The site on this target, a carrier domain-containing protein from Bacteroidota, poses a problem of mixed chemistry. Its helices and loops set hydrophobic side chains among acidic and basic ones, so a binder has to cover nonpolar surface without burying charges unpaired. All structures and binding outcomes described here were computed, and none was measured.

Target sequence: MQHRKRIAIYRALRKLGVPRDEITLASKFNKDLHFDEKDWICLLFLVESRLNISIDDAEIHPSDSIRDFVQLIEMGSQQKSFKS

Starting nanobody (VHH) sequence: QVQLQESGGGLVQAGGSLRLSCAASGGVDDIVIMGWFRQAPGKEREFVAASLQFIDDPYYADSVRGRFTISRDNAKNTVYLEMNSLKPEDTAVYYCAAKSVNTRGGSGAERFQFWGQGTQVTVSS

Modelled complex:
């Protein structure tokens, strides 16, 4: 269950073009990965659709690390269907 | 403001094919995601397929993967949904939707700011 959530996040980052060696729990989205608004929109869409969840992007901050994002998804994702 | 216009819906027998089109106009340079949702009578609207502007590979709902193909013509700001091997359960109103760059907010389908009027697809057995 939690392993599948981490796989989904990893695959979304790879689909966005993030190199494998930059996908670490310490990597920060703005500082290390240089995510802009378009990258965030795509990341959230890919993760929501793959896991069939809804993510409130008000809970995500540009200075967050991959660890912070993984913890958000593992601990508290709403079970609202992405489909609706 | 982005405006979306769908076309290509209709009546088709099971096993048949249809191609839907969605043309975008207005602030098209800001569009990040274009895609399709559908809503059958008495059901919630559900995601079908999406084209993400900066990613070559489209994304599909499990129920349509392998049967539907989304493609994008950037010169025309148009996305297409090629629907093959249609089943009666594909019967629905199909909506084109788009997401532009914005400040944070929304979740799921609520992320999509712009919606077409919908086009009916009916698959008879």
């Amino acid at each position: 269950m939690q392993h599948r959530k981490r796989i989904a996040i990893y695959r979304a980052l790879r689909k966005l073009g993030v190199p494998r060696d930059e996908i670490t729990l310490a990597s920060k989205f703005n500082k290390d990965l240089h995510f802009d608004e378009k990258d965030w929109i795509c990341l959230l869409f890919l993760v929501e659709s793959r896991l069939n969840i809804s993510i409130d992007d008000a809970e995500i901050h540009p200075s967050d690390s991959i660890r912070d994002f993984v913890q958000l998804i593992e601990m508290g994702s709403q079970q609202k269907s992405f489909k609706s | 403001q982005v405006q979306l216009q769908e076309s290509g819906g209709g009546l088709v027998q099971a096993g048949g094919s249809l191609r839907l089109s969605c043309a975008a106009s207005g602030g098209v340079d800001d569009i990040v995601i274009m895609g399709w949702f559908r809503q059958a009578p008495g059901k919630e609207r559900e995601f079908v397929a999406a084209s993400l502007q900066f990613i070559d590979d489209p994304y599909y709902a499990d129920s349509v993967r392998g049967r539907f193909t989304i493609s994008r013509d950037n010169a025309k700001n148009t996305v297409y949904l090629e629907m093959n091997s249609l089943k009666p359960e594909d019967t629905a109103v199909y909506y084109c939707a788009a997401k532009s760059v914005n400040t944070r907010g929304g979740s799921g389908a609520e992320r999509f700011q712009f919606w077409g009027q919908g086009t009916q697809v009916t698959v008879s057995s």

Residues are numbered sequentially along each chain, not by an antibody scheme. The starting nanobody could not be placed on the target with confidence.

## Variant 1: T103S

For T103S, predicted binding showed no clear movement. Removing a methyl group from this CDR3 residue left the binder's placement uncertain, and the starting design was kept.

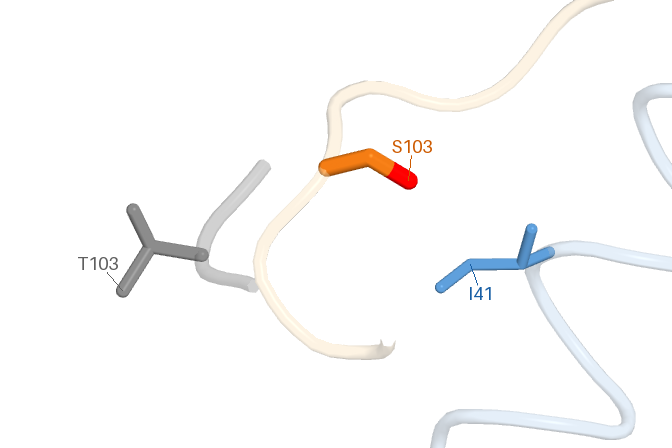
T103S near target I41, with the old side chain in gray, the new one in orange and target residues in blue. Each close-up shows one of several predicted models, with close polar atoms joined by dashes; the description keeps to bonds found in a majority of the models.

## Variant 2: D57K+S107R

Predicted affinity for the D57K+S107R variant went down. The substitutions added positive charge to CDR2 and CDR3, but neither design had a reliable pose from which to explain the decline.

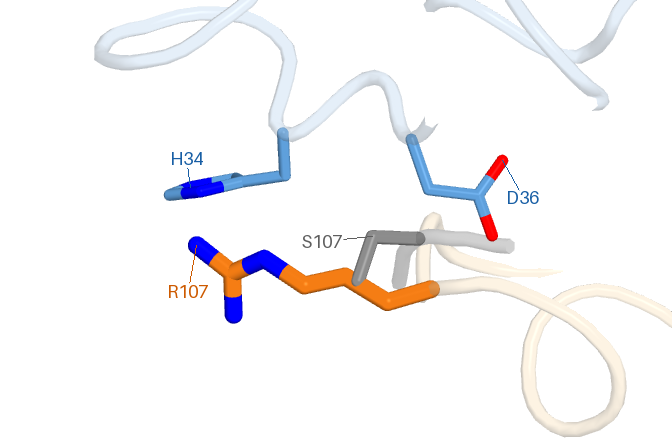
S107R with target H34 and D36, the old binder overlaid on the new pose.

## Variant 3: L52H

In short, L52H was predicted to bind worse. A polar ring replaced a hydrophobic CDR2 side chain. With the binding geometry still unresolved, no contact could account for the result.

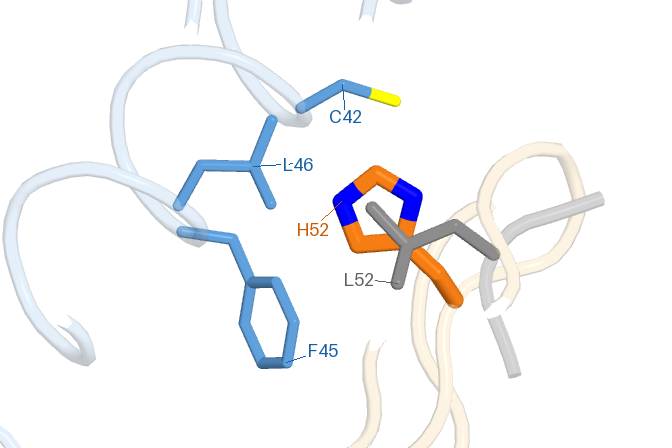
L52H with target C42, F45 and L46.

## Variant 4: Y59F+R104F

Introduced into the starting design, Y59F+R104F did not appreciably alter predicted binding. Removing a hydroxyl in CDR2 and a charge in CDR3 produced no dependable pose, and neither substitution was retained.

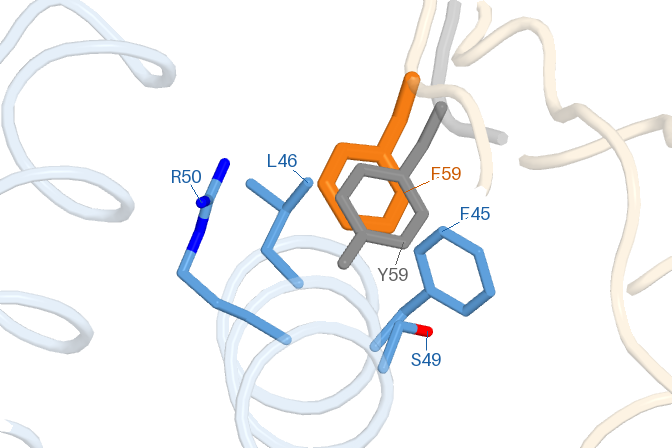
Y59F with target F45, L46, S49 and R50.

## Variant 5: R104E+S107P

When R104E+S107P was applied, modelled binding stayed flat. In CDR3, E104 found no lasting partner and P107 only grazed target S54. The starting design remained the reference.

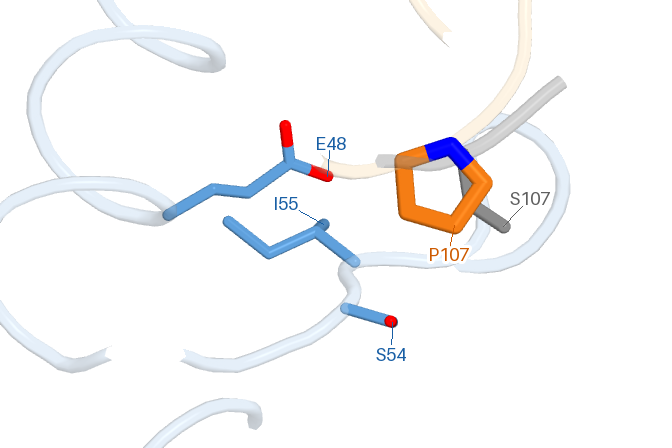
S107P with target E48, S54 and I55.

## Variant 6: Y59N+A109Q

For Y59N+A109Q, predicted binding moved sharply upward. A defined pose emerged, with N59 in CDR2 lying against target F45 and L46 and hydrogen bonding to S49. Q109 in CDR3 rested on target K83 and hydrogen bonded to the backbone of F82 and K83.

Amides can both donate and accept hydrogen bonds, so they may have anchored the loops, although their separate contributions were not resolved. This became the best design so far.

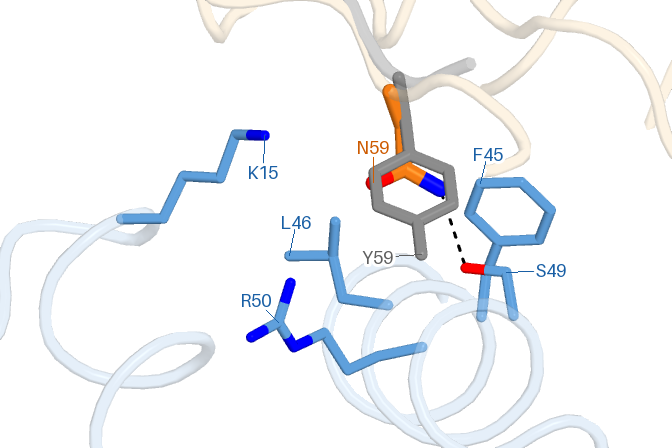
Y59N with target K15, F45, L46, S49 and R50.

## Variant 7: S107M+G108Y+F112S

Predicted affinity for the S107M+G108Y+F112S variant fell. The pose shifted, and CDR3 position 107 moved from target S54 to P62. Y108 met target W40 in place of the glycine's backbone hydrogen bond to E48, while S112 lost the phenylalanine's packing on target F45. Added bulk and the missing aromatic contact could both have contributed, and the variant was dropped.

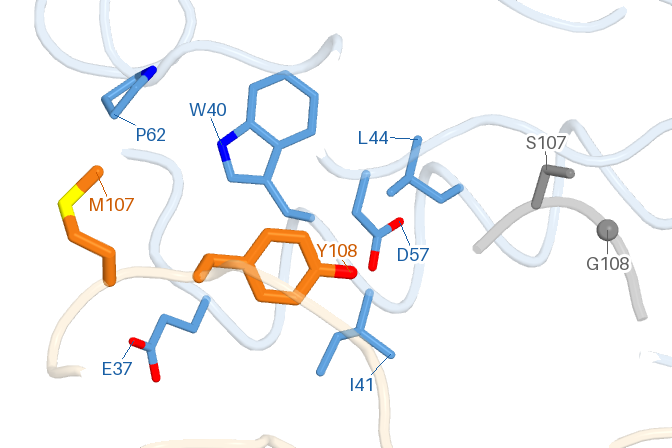
G108Y and S107M with target E37, W40, I41, L44, D57 and P62, the old binder overlaid on the new pose.

## Variant 8: G108V

In brief, G108V was predicted to bind far worse. The glycine backbone had hydrogen bonded to target E48, and with valine the binder could no longer be placed reliably. Together with the shift in the variant carrying Y108, this suggested that CDR3 needed glycine's small size or backbone freedom here.

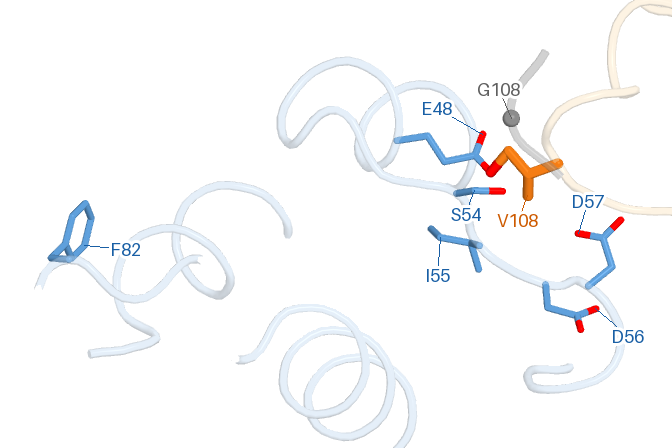
G108V with target E48, S54, I55, D56, D57 and F82.

## Variant 9: G105Y

Swapped into the best design so far, G105Y impaired predicted binding. A backbone hydrogen bond from CDR3 to target D57 gave way to tyrosine packing against the same residue. An aromatic ring was probably poor compensation beside an acidic group.

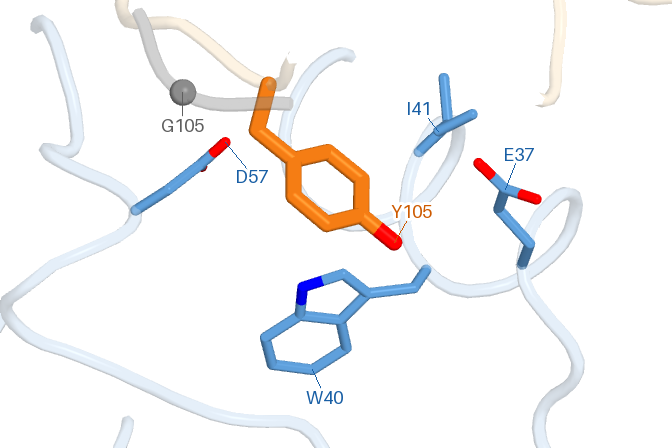
G105Y with target E37, W40, I41 and D57.

## Variant 10: K99R+G106L

With K99R+G106L applied, modelled binding went down. Both CDR3 positions kept their neighbors: R99 still lay against target I41, and L106, like the glycine, only brushed target I55, D56 and D57. The contacts did not explain the loss.

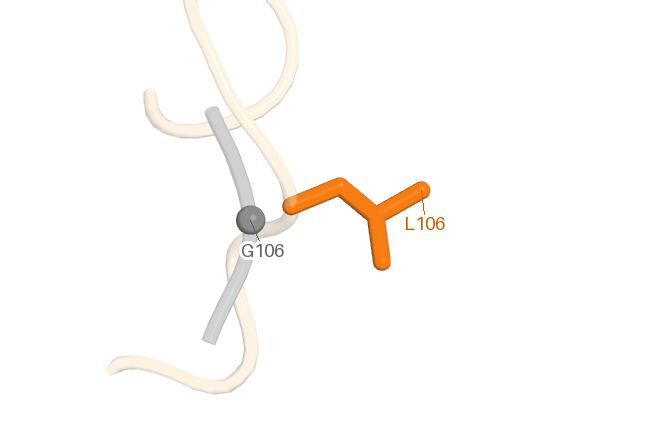
G106L, with no target residue close enough to be drawn.

## Variant 11: D57A+R104L+R111A

For D57A+R104L+R111A, the predicted direction of binding was downward. In CDR3, A111 surrendered the arginine's packing on target L44, salt bridges to target E48 and D57, and hydrogen bond to the I55 backbone. L104 lost only a marginal contact. In CDR2, A57 gave up the aspartate's salt bridge and backbone hydrogen bond to target K15. Lost charge pairing was a plausible cause, though no substitution was isolated.

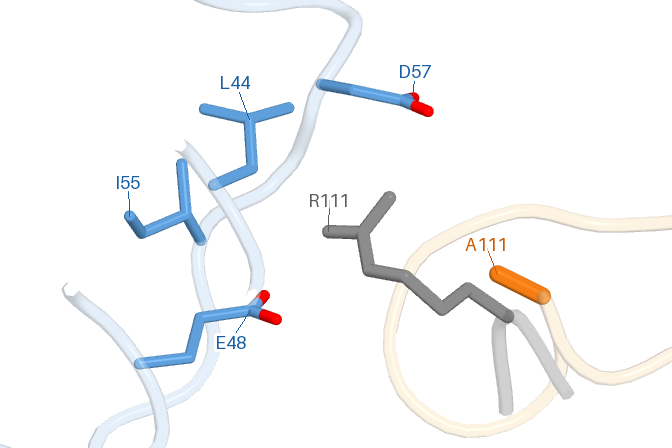
R111A with target L44, E48, I55 and D57.

## Variant 12: F54T+V101T

Predicted affinity for the F54T+V101T variant went up. T54 in CDR2 stayed against target K38 and C42 but no longer reached L16. In CDR3, T101 kept contact with target E37 and exchanged I41 for K38. Binder Q109 also gained packing on target F82. Small polar side chains may have suited the charged E37/K38 edge better than hydrophobic ones, and both were carried forward.

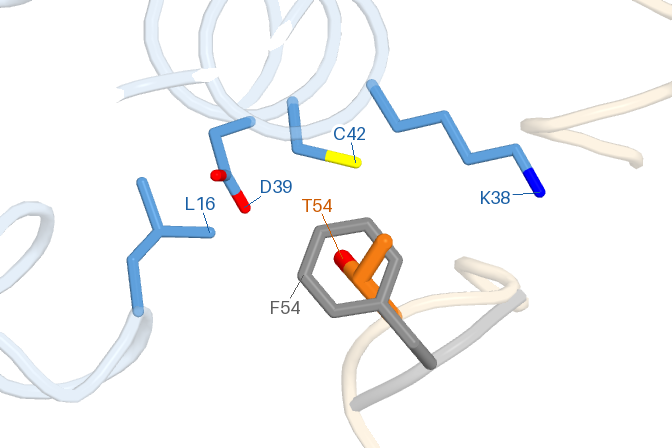
F54T with target L16, K38, D39 and C42.

## Variant 13: K99Q

In short, K99Q was predicted to bind better. Both side chains at this CDR3 position packed against target I41, so the gain may have come from removing a charge beside a hydrophobic residue. Elsewhere, binder R45 and Q109 reached target S84, while R111 lost its salt bridge to target D57. Q99 was retained.

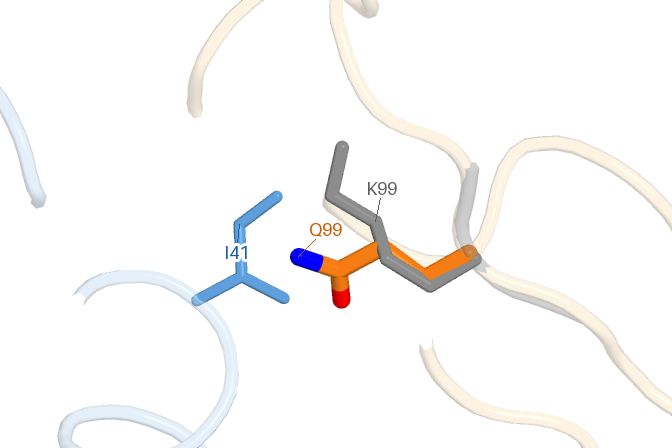
K99Q with target I41.

## Variant 14: I33A+R111K

Introduced into the best design so far, I33A+R111K weakened predicted binding. A33 in CDR1 still touched target F45 but lost I41. K111 kept the salt bridge to target E48 and the bond to the I55 backbone, and it paired with target D57, but it lost L44. Framework contacts with target K83 and S84 also disappeared. Preserving charge apparently did not offset the reduced packing.

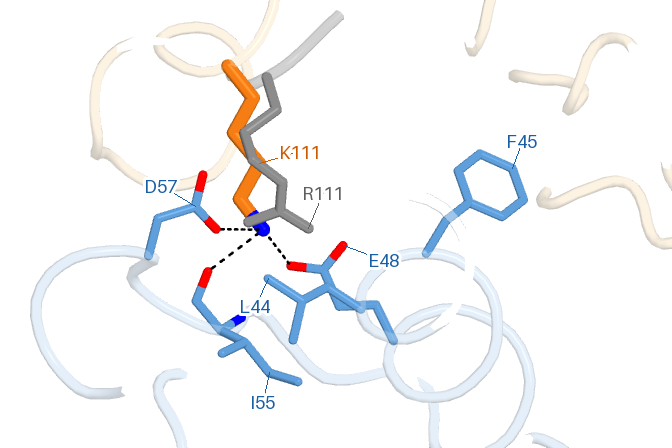
R111K with target L44, F45, E48, I55 and D57.

## Variant 15: I33L+T54K+Q109F

When I33L+T54K+Q109F was applied, modelled binding declined. K54 formed new salt bridges with target D36 and D39. However, L33 lost target I41, and F109 could not reproduce the glutamine's hydrogen bond to the target F82 backbone, making no persistent contact. These losses may have outweighed the new charge pairs.

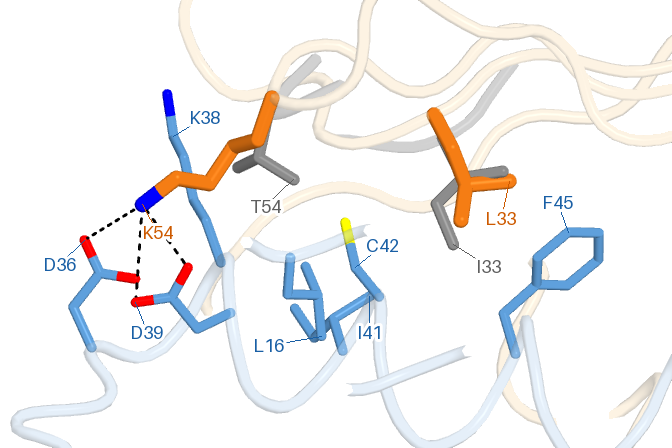
T54K and I33L with target L16, D36, K38, D39, I41, C42 and F45.

## Variant 16: D57Y+P58T+N59Y

For D57Y+P58T+N59Y, predicted binding moved upward. In CDR2, Y57 traded the salt bridge with target K15 for packing across K15, F45, L46 and S49, with a hydrogen bond to S49. Y59 spanned target F45, S49, F82 and K83, hydrogen bonding to the S49 backbone and to K83. T58 made no stable contact, but binder D56 now supplied a backbone bond to target K15, and framework D62 paired with target K83.

The tyrosines plausibly covered the hydrophobic face while satisfying its polar rim. Restoring the original Y59 also showed that N59 was dispensable in this setting. All three substitutions were kept.

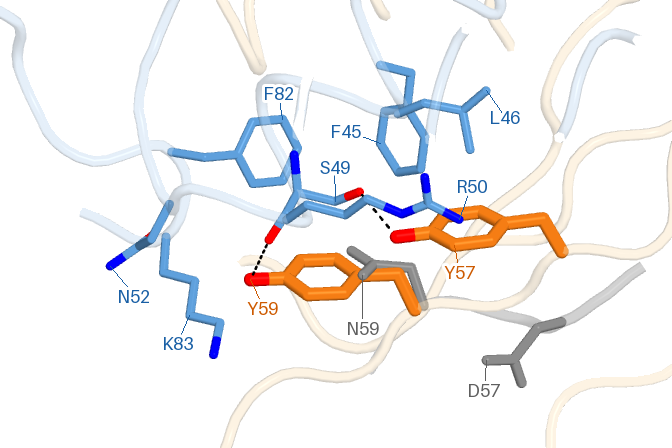
N59Y and D57Y with target F45, L46, S49, R50, N52, F82 and K83, the old binder overlaid on the new pose.

## Variant 17: Y57D+G106Y+F112Y

Predicted affinity for the Y57D+G106Y+F112Y variant dropped. Binder D57 touched only target K15, abandoning F45, L46 and S49. In CDR3, Y106 lost the glycine's backbone-to-backbone bond with target D57, and Y112 only skimmed target F45. Binder Y59 also lost packing on target F82 and K83. Thinner coverage around F45 was a likely contributor.

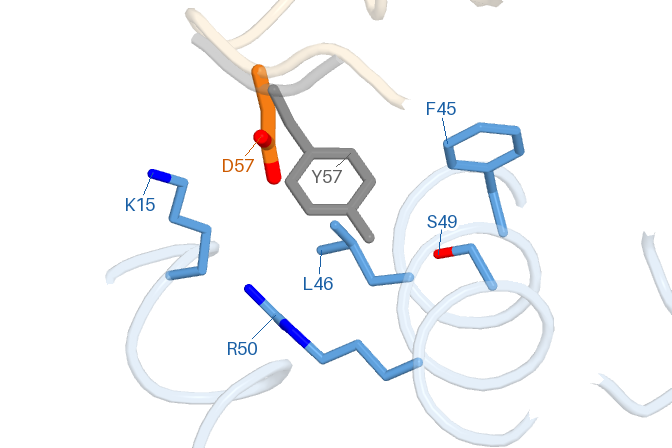
Y57D with target K15, F45, L46, S49 and R50.

## Final design and site preferences

Variant 16 was the best overall, with a confidently modelled interface and far better predicted binding than the start. It differed from the starting nanobody by F54T+D57Y+P58T+K99Q+V101T+A109Q.

Final sequence: QVQLQESGGGLVQAGGSLRLSCAASGGVDDIVIMGWFRQAPGKEREFVAASLQTIDYTYYADSVRGRFTISRDNAKNTVYLEMNSLKPEDTAVYYCAAQSTNTRGGSGQERFQFWGQGTQVTVSS

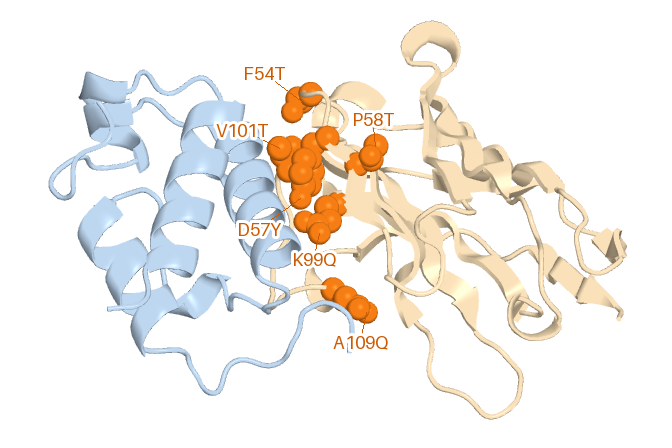
The final complex, with the target in pale blue, the binder in pale orange and side chains that differ from the start as orange spheres.

The predictions favored hydrophobic coverage of target I41, F45 and L46, supplied by binder I33, L52 and F112, with tyrosines at 57 and 59 that also hydrogen bonded to target S49. Around this core, they favored binder R111 against target L44 and E48, Q109 bonding to the target F82/K83 backbone, and neutral Q99 over lysine. Small polar residues at binder 54 and 101 were preferred as a pair.

They disfavored replacing the CDR3 glycines, most clearly G108 and G105, and variants that stripped packing from target I41 or F45 to leave the core thinly covered. New salt bridges did not rescue variants that gave up such packing. Apart from G108, G105 and Q99, these side-chain preferences rested mainly on combined substitutions and modelled contacts.